Biochemist: What is the starting design, and how does it sit on its target?

The target is the GIY-YIG domain of UvrABC system protein C from Salinispora tropica: ESPGVYRFRDGTGRVIYVGKARNLRNRLNSYFADPVNLHQRTRQMVFTAESVDWISVATEVEALQQEFTEIKQYDPRFNV

The binder is an antibody Fv, numbered sequentially along each chain: VH: EVTLKESGPALVKPTQTLTLTCTFSGFSISTPGFKAGWIRQPPGKALEWLANINSKDNKRYNPSLKNRLTISKDTSKNQVVLTMTNMDPVDTATYYCARIEGFFLDVWGQGTMVTVSS VL: DIQMTQSPSSLSASVGDRVTITCLASEDVLVFLAWYQQKPGKAPKLLIYAFKNLKSGVPSRFSGSGSGTDYTLTISSLQPEDFATYYCQQSQRYPWTFGGGTKVEIK

In silico complex, binder last:
Amino acid sequence: ESPGVYRFRDGTGRVIYVGKARNLRNRLNSYFADPVNLHQRTRQMVFTAESVDWISVATEVEALQQEFTEIKQYDPRFNV
Amino acid sequence: EVTLKESGPALVKPTQTLTLTCTFSGFSISTPGFKAGWIRQPPGKALEWLANINSKDNKRYNPSLKNRLTISKDTSKNQVVLTMTNMDPVDTATYYCARIEGFFLDVWGQGTMVTVSS
Amino acid sequence: DIQMTQSPSSLSASVGDRVTITCLASEDVLVFLAWYQQKPGKAPKLLIYAFKNLKSGVPSRFSGSGSGTDYTLTISSLQPEDFATYYCQQSQRYPWTFGGGTKVEIK
């Protein structure tokens, strides 16, 4: 899998969290493999989410840039 | 232990409205993050997703049945309710409710068989 | 809508055989792929969630793998109690959809 940026959305379609990953598949699997070991805020975010979408990019630097832009654009509830 | 039990009529005539209830035991449907759904299976055939509902009352329906389905919850009875209008013999199936954990149907009810015939 | 194509639709295998069931999605479902086991007259039971994670209590002979659009359920050593129909299901996008099922017969 490639580097990229992913978005969790709630039941209204609003973006509630933006993240980046070196490997999108591995990062997304980490949210679902063992939910009892997730931090409380992260677990609450995952329970609120109704969908996830993503965009693959060529490099980790591009993923960081894209993540920053999307956090600024969406002001997601669960990003700090 | 969490269990779910479907209830409703076993026999329905064409054009009638079906109402099914799913009663949760061992888990409160008022819990934040609660999500549940309904799935059906015609005899000898594959599973078909019908509808989901979450704790904030967001609802999603199978678009092939959208005009016929209503999902709701009754938190005072710890129940999720499915209503399906204008029943037809092709709707004969076992109807299941299930709890959704994240994006996955982790606990299923036993199912209730609904036959639609004259 | 995302179409889920399972193959084979049925198979016969001997106790101890390695069995592989495939599920092809019409679009990338990322990690949002589950496998269910259904025995005759019973409700489906979740086996594998998020494409590769075993549900608690599921024997380790079951495994899931895949990426993108191609997903596989493997039973490393088939047991008599594995006689069932298996379904894949995607939850990436509404409407949620199931594969057509794979009936596994012990013979």
């Amino acid at each position: 899998e490639s580097p990229g940026v992913y978005r969790f959305r709630d039941g209204t379609g609003r973006v509630i969290y933006v993240g980046k990953a070196r490997n999108l598949r591995n990062r997304l699997n980490s949210y679902f493999a063992d939910p009892v070991n997730l931090h409380q805020r992260t677990r609450q975010m995952v329970f609120t989410a109704e969908s996830v979408d993503w965009i693959s990019v060529a490099t980790e630097v591009e993923a960081l840039q894209q993540e920053f832009t999307e956090i600024k654009q969406y002001d997601p509830r669960f990003n700090v | 232990e969490v269990t779910l039990k479907e209830s409703g009529p076993a026999l329905v005539k064409p054009t009638q409205t079906l109402t099914l209830t799913c009663t949760f035991s061992g888990f409160s449907i008022s819990t934040p993050g609660f999500k549940a759904g309904w799935i059906r299976q015609p005899p000898g055939k594959a599973l078909e997703w019908l509808a989901n509902i979450n704790s904030k009352d967001n609802k999603r329906y199978n678009p092939s049945l959208k005009n016929r389905l209503t999902i709701s919850k009754d938190t005072s009875k710890n129940q999720v309710v499915l209503t399906m209008t204008n029943m037809d013999p092709v709707d004969t199936a076992t109807y299941y409710c299930a709890r959704i954990e994240g994006f996955f149907l982790d606990v299923w009810g036993q199912g209730t068989m609904v036959t639609v015939s004259s | 809508d995302i179409q889920m194509t399972q193959s084979p639709s049925s198979l016969s295998a001997s106790v101890g055989d390695r069995v592989t069931i495939t599920c092809l999605a019409s679009e990338d479902v990322l990690v949002f792929l589950a496998w269910y086991q259904q025995k005759p007259g019973k409700a489906p039971k979740l086996l594998i969630y998020a494409f590769k994670n075993l549900k608690s209590g599921v024997p380790s002979r079951f495994s899931g793998s895949g990426s993108g659009t191609d997903y596989t359920l493997t039973i490393s050593s088939l047991q008599p109690e594995d006689f069932a129909t298996y379904y894949c299901q995607q939850s990436q996008r509404y409407p949620w959809t199931f594969g057509g099922g794979t009936k596994v017969e012990i013979k």

Structural biologist: All structures and binding changes here are computed, not measured. The light chain lies against the target's helical residues Arg25, Leu28, Asn29, Phe32 and Ala33, and reaches Val52 and Trp54 on a strand. The heavy chain also touches target Phe32, along with Phe47, Glu50 and the loop at Gly11. Each mutation is made on the template, the best design so far, and compared with it.

Biochemist: What does heavy Glu101Ile do in the first round?

Structural biologist: This CDR-H3 glutamate rests against target Phe47. Computed binding is about the same, so the template stays. Isoleucine touches Phe47 too, suggesting that the contact needs no charge.

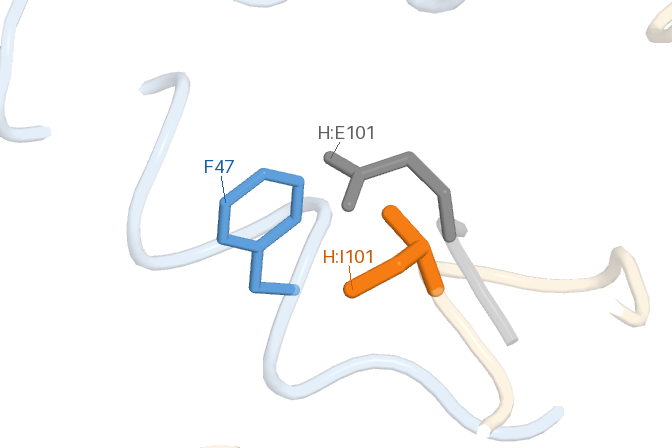
Heavy Glu101Ile beside target Phe47, with the old side chain gray, the new one orange and target residues blue. Throughout, dashed lines are the polar contacts of just the one model drawn; a bond that most other predictions lack is treated as absent in the text.

Biochemist: And light Leu30Ile?

Structural biologist: Leu30, in CDR-L1, touches target Leu28 and Trp54, and its backbone hydrogen-bonds to Arg25. The modelled interaction gets weaker, so leucine stays. Isoleucine touches all three and target Leu24, but the hydrogen bond is lost, which may contribute.

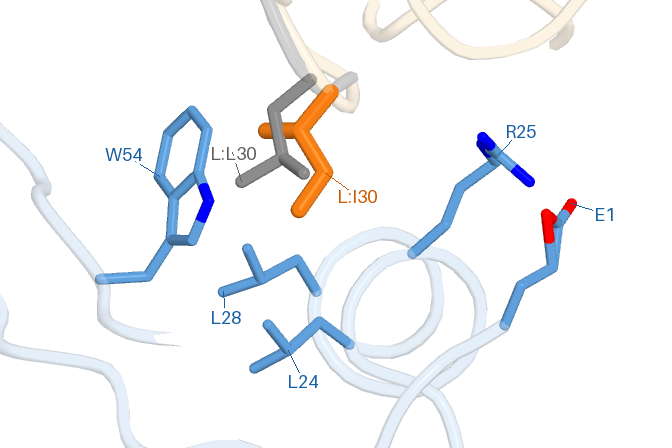
Light Leu30Ile with target Leu24, Arg25, Leu28 and Trp54.

Biochemist: What about light Asn53Ser?

Structural biologist: This CDR-L2 asparagine hydrogen-bonds to target Asn29 and lies against Ala33. The mutation is computed to be unfavorable and is dropped. Serine only grazes Ala33 and is probably too short to reach Asn29.

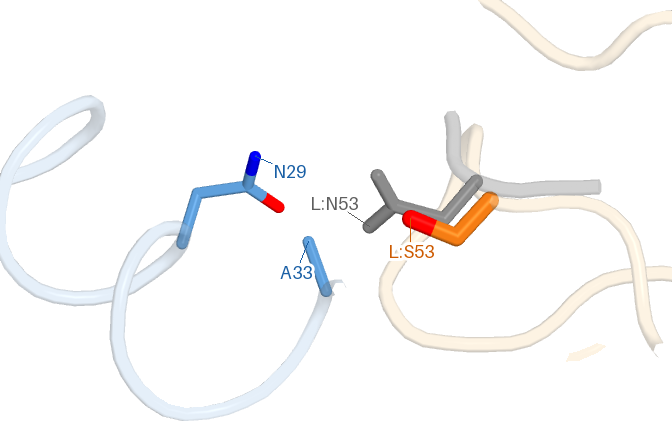
Light Asn53Ser with target Asn29 and Ala33.

Biochemist: How does heavy Phe103Leu fare?

Structural biologist: This CDR-H3 ring spans target Phe32, Ala49, Glu50 and Ser51. Computed binding goes down, and phenylalanine stays. Leucine reaches only Glu50, so a smaller hydrophobic group apparently cannot cover the patch.

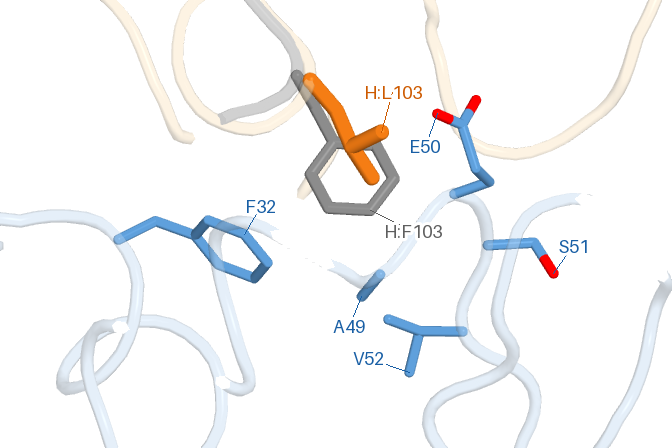
Heavy Phe103Leu with target Phe32 and Ala49 through Val52.

Biochemist: And light Phe32Glu?

Structural biologist: Light Phe32, in CDR-L1, sits against the target's Phe32 and Val52. The mutation is predicted to be severely damaging and is discarded. No reliable pose emerges, so the new contacts are unknown, but burying a charge against those nonpolar residues would likely be costly.

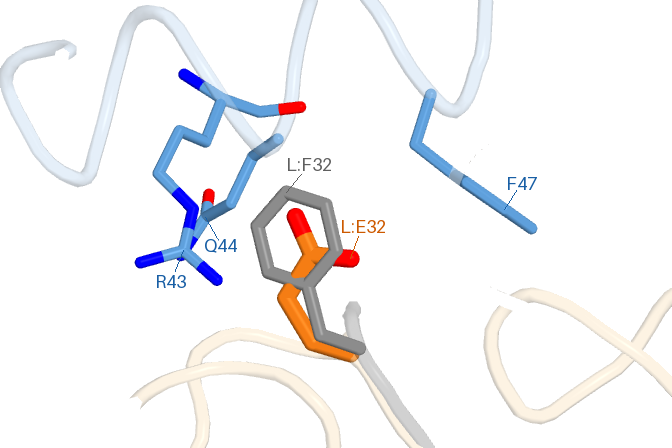
Light Phe32Glu, with the old binder laid onto the new pose, and target Arg43, Gln44 and Phe47.

Biochemist: What happens with heavy Lys35Arg?

Structural biologist: Lys35, in CDR-H1, forms a salt bridge with target Glu50. The swap is predicted to be tolerated, without a gain, so lysine stays. Arginine keeps the bridge, and although light Tyr94 loses its hydrogen bond to Glu50, either positive residue seems to serve.

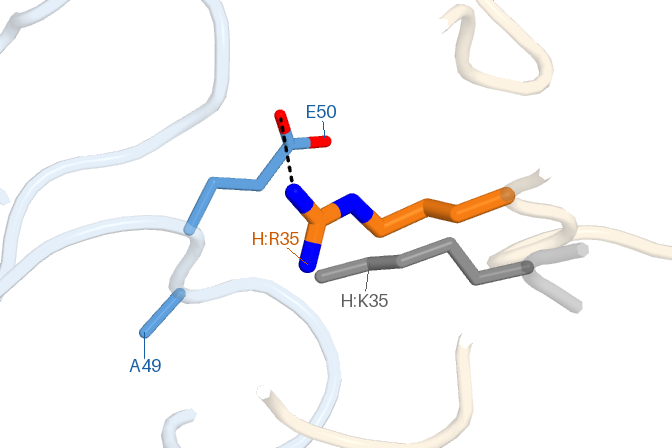
Heavy Lys35Arg with target Ala49 and Glu50.

Biochemist: And heavy Ser55Trp?

Structural biologist: This CDR-H2 serine has no consistent contact with the target. The modelled interaction gets much stronger, and this becomes the template. Tryptophan lies against target Phe47, which heavy Pro32 now touches too. The large ring probably buries hydrophobic surface that serine cannot reach.

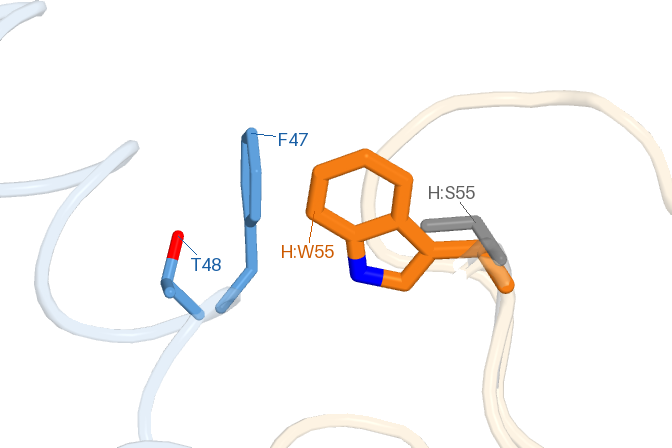
Heavy Ser55Trp with target Phe47 and Thr48.

Biochemist: What does light Leu30Ile do on this template?

Structural biologist: Leucine here touches target Arg25, Leu28 and Trp54, with its backbone hydrogen bond to Arg25. Computed binding hardly moves, and leucine stays. Isoleucine again adds target Leu24 but now keeps the hydrogen bond, which may explain the milder result.

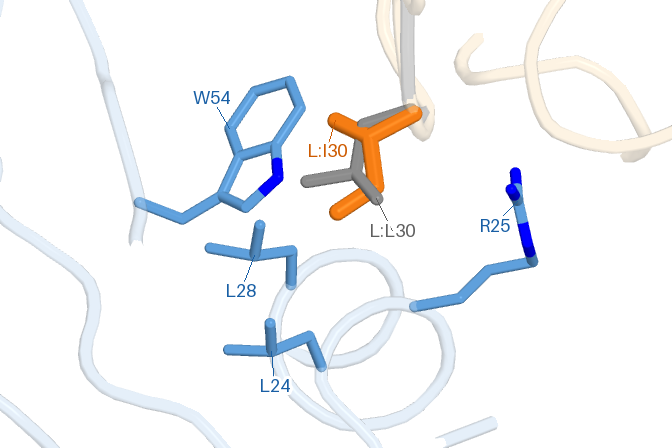
Light Leu30Ile with target Leu24, Arg25, Leu28 and Trp54.

Biochemist: How about light Phe51Tyr?

Structural biologist: This CDR-L2 ring leans on target Arg25. Computed binding goes up slightly, so Tyr51 joins the template. The contacts are unchanged and don't explain the gain, though a hydroxyl may suit these polar surroundings.

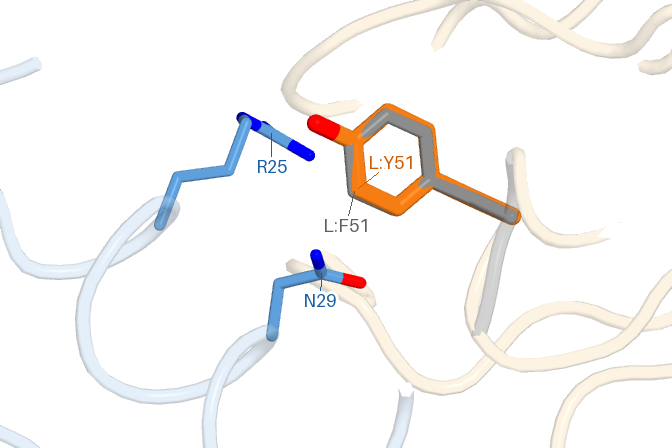
Light Phe51Tyr with target Arg25 and Asn29.

Biochemist: And light Val31Ile?

Structural biologist: Val31, in CDR-L1, nestles among target Arg25, Leu28, Asn29 and Phe32. The mutation is computed to be neutral and isn't kept. Isoleucine meets the same residues, so an extra methyl seems to fit, although heavy Phe104 loses contact with target Phe32.

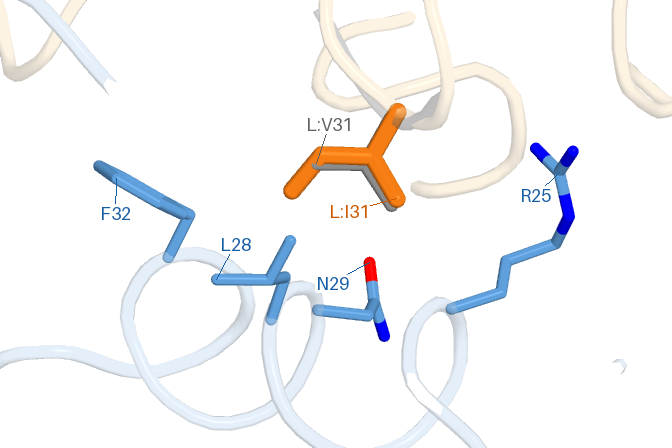
Light Val31Ile with target Arg25, Leu28, Asn29 and Phe32.

Biochemist: What comes of heavy Asn54Tyr?

Structural biologist: This CDR-H2 asparagine hydrogen-bonds to target Glu50. The variant is far less likely to bind, by the model, and is set aside. Tyrosine instead touches target Asp10 and Gly11 and bonds to the Thr48 backbone, while heavy Lys35 sits less closely against Glu50 and heavy Pro32 leaves target Phe47. The ring's bulk probably disrupts that arrangement.

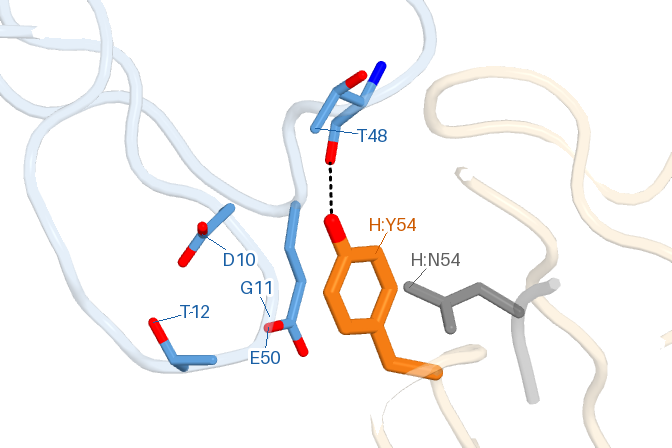
Heavy Asn54Tyr with target Asp10, Gly11, Thr48 and Glu50.

Biochemist: And heavy Asn58Glu?

Structural biologist: Asn58, also in CDR-H2, touches target Gly11. The mutation is predicted to be slightly advantageous and enters the template. Glutamate adds a hydrogen bond to the Gly11 backbone. Its longer reach may outweigh having the like charges of target Asp10 and Glu50 nearby.

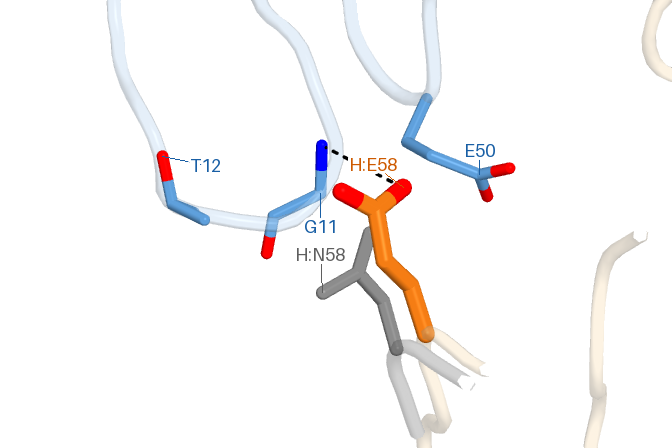
Heavy Asn58Glu with target Gly11, Thr12 and Glu50.

Biochemist: What about light Val31His?

Structural biologist: Valine still sits among target Arg25, Leu28, Asn29 and Phe32. Computed binding goes down sharply, so it stays. The pose is too uncertain to read contacts from, but a polar ring may fit poorly where valine and isoleucine are comfortable.

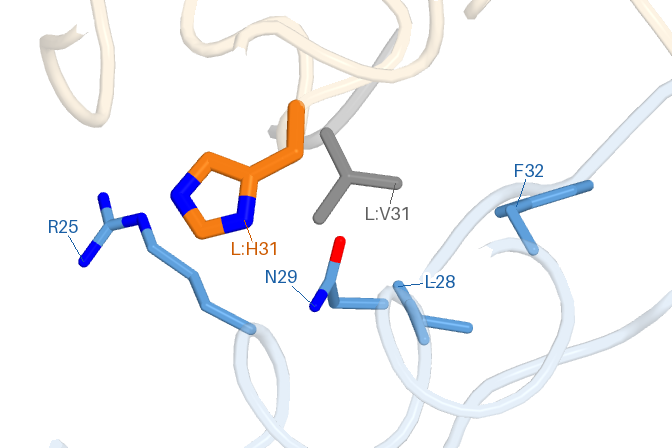
Light Val31His with target Arg25, Leu28, Asn29 and Phe32.

Biochemist: How does light Phe32Ile do?

Structural biologist: The ring contacts target Phe32 and Val52. The modelled interaction gets much weaker, and the template is unchanged. Isoleucine touches both, yet the salt bridge from heavy Lys35 to target Glu50 disappears, as does heavy Pro32's contact with target Phe47. The ring's shape may help seat the whole Fv.

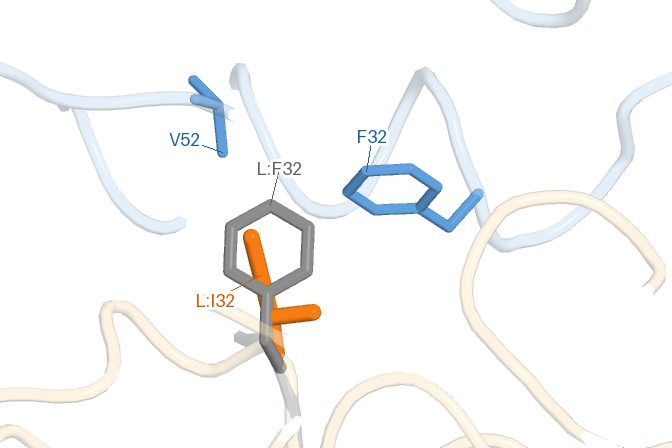
Light Phe32Ile with target Phe32 and Val52.

Biochemist: And light Leu30Tyr?

Structural biologist: Leucine lies against target Arg25, Leu28 and Trp54. This is computed to be unfavorable and is dropped. Tyrosine keeps those contacts and the backbone hydrogen bond, so that bond alone isn't enough. Its bulk may displace neighbors: light Asp28 trades target Trp54 for a salt bridge with Arg25, and light Val31 loses Arg25.

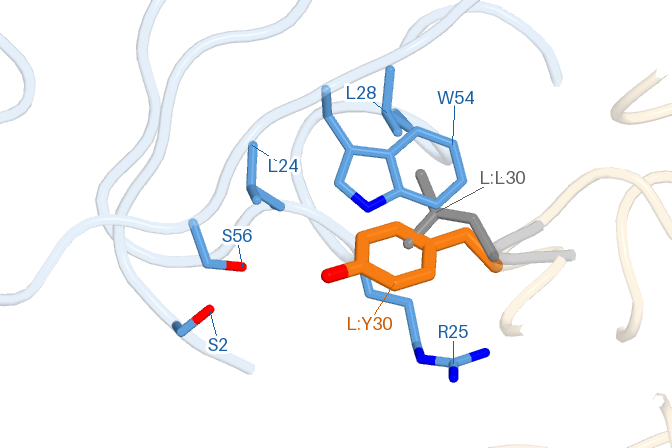
Light Leu30Tyr with target Leu24, Arg25, Leu28 and Trp54.

Biochemist: What does the round with heavy Glu58Gln show?

Structural biologist: Glutamate bonds to the target's Gly11 backbone, near Asp10 and Glu50. Computed binding stays level, and Glu58 remains. Glutamine keeps the bond without the charge, suggesting that length matters more than charge here.

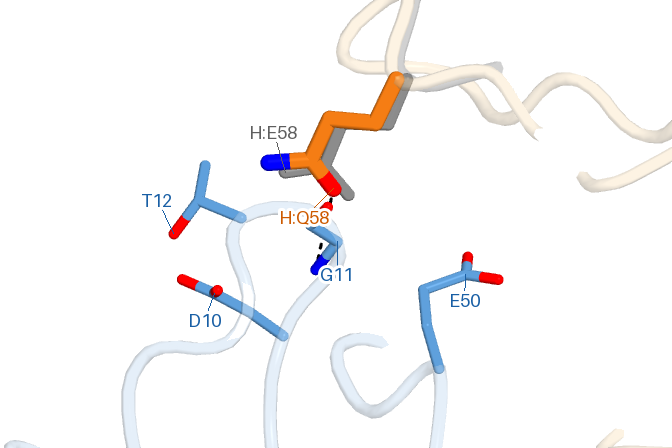
Heavy Glu58Gln with target Asp10, Gly11, Thr12 and Glu50.

Biochemist: And heavy Lys56Ser?

Structural biologist: This CDR-H2 lysine sits near target Arg77, another positive charge. The variant is less likely to bind, by the model, so lysine stays. Serine makes no lasting contact, and heavy Pro32 loses target Phe47. Removing a repulsion ought to help, so the local contacts don't explain this.

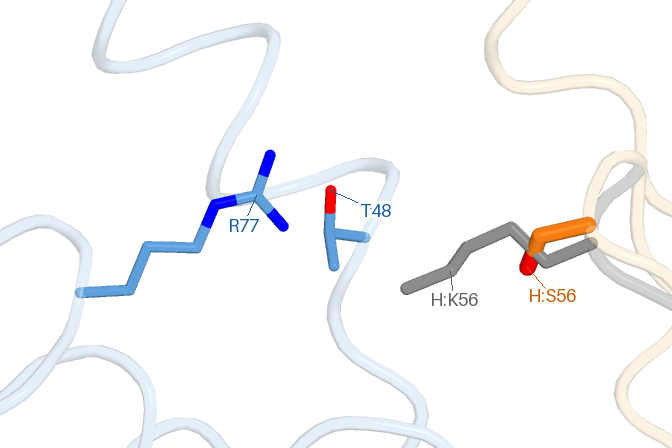
Heavy Lys56Ser with target Thr48 and Arg77.

Biochemist: What about heavy Arg60Tyr?

Structural biologist: In the template, this CDR-H2 arginine hydrogen-bonds to the target's Gly11 backbone. The modelled interaction is about as strong, and arginine is retained. Tyrosine rests against target Glu50, and light Gly68 gains backbone bonds to target Glu1 and Arg25. These may offset the loss of the Gly11 bonds from heavy positions 58 and 60.

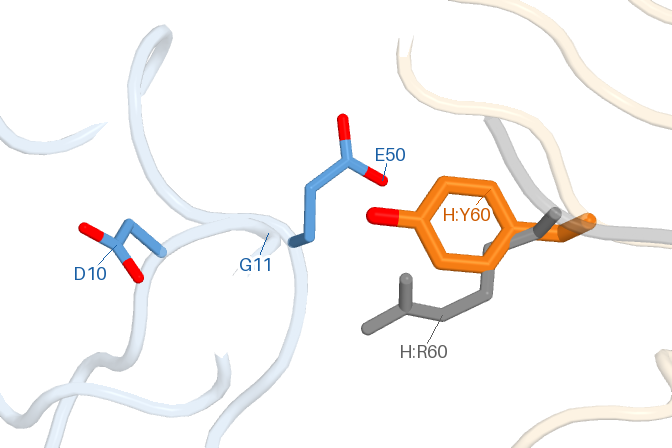
Heavy Arg60Tyr with target Asp10, Gly11 and Glu50.

Biochemist: And light Tyr49Ser?

Structural biologist: This framework tyrosine touches target Ala33 and hydrogen-bonds to its backbone. The mutation is predicted to be tolerated, with no gain, and isn't kept. Serine has no stable contact, but light Ala50 and Lys52 now meet target Asn29, and Ala50 also touches target Phe32, perhaps compensating.

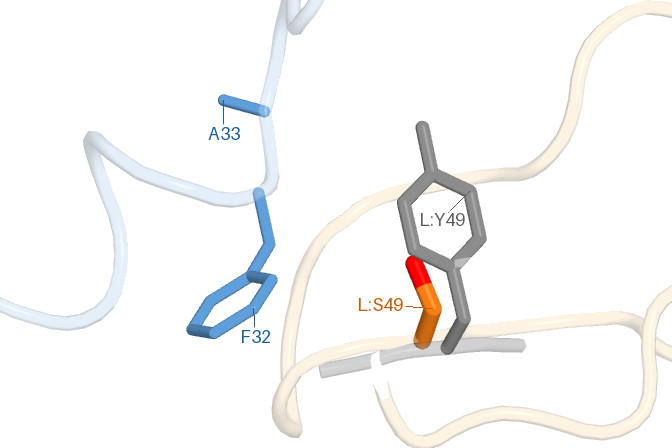
Light Tyr49Ser with target Phe32 and Ala33.

Biochemist: Which design is best overall?

Structural biologist: The one carrying heavy Ser55Trp/Asn58Glu and light Phe51Tyr. Its modelled interaction is far stronger than the starting design's, with Trp55 giving the largest step, and its interface is predicted with confidence.

Its sequence is: VH: EVTLKESGPALVKPTQTLTLTCTFSGFSISTPGFKAGWIRQPPGKALEWLANINWKDEKRYNPSLKNRLTISKDTSKNQVVLTMTNMDPVDTATYYCARIEGFFLDVWGQGTMVTVSS VL: DIQMTQSPSSLSASVGDRVTITCLASEDVLVFLAWYQQKPGKAPKLLIYAYKNLKSGVPSRFSGSGSGTDYTLTISSLQPEDFATYYCQQSQRYPWTFGGGTKVEIK

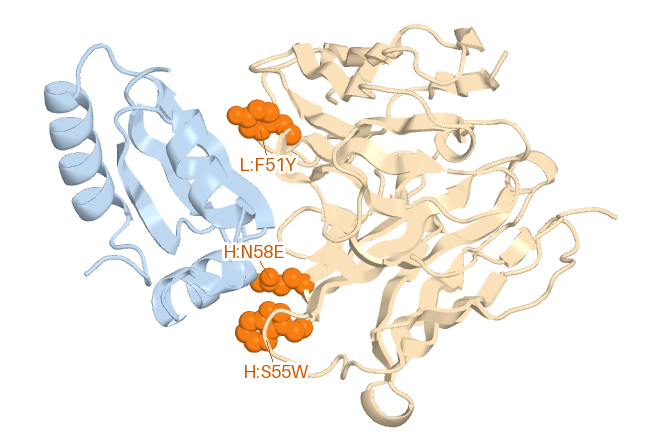
The whole final complex, with the target pale blue, the binder pale orange and side chains that differ from the start as orange spheres.

Biochemist: So what does this target want from a binder?

Structural biologist: The predictions favor aromatic rings on its hydrophobic surface: light Phe32 and heavy Phe103 around target Phe32 and Val52, and heavy Trp55 on target Phe47. Along the helix they favor aliphatic residues, leucine at light 30 and valine or isoleucine at light 31, with light Asn53 bonding to target Asn29 and a slight preference for tyrosine at light 51. Target Glu50 is best met by a positive residue at heavy 35 and asparagine at heavy 54, and target Gly11 by glutamate or glutamine at heavy 58. Heavy 60, heavy 101 and light 49 each accept the one replacement tried.

The predictions argue most strongly against replacing the light Phe32 ring, or putting histidine at light 31 or tyrosine at heavy 54. They also disfavor tyrosine at light 30 and shortening heavy Phe103, light Asn53 or heavy Lys56, even though that lysine sits beside a like charge.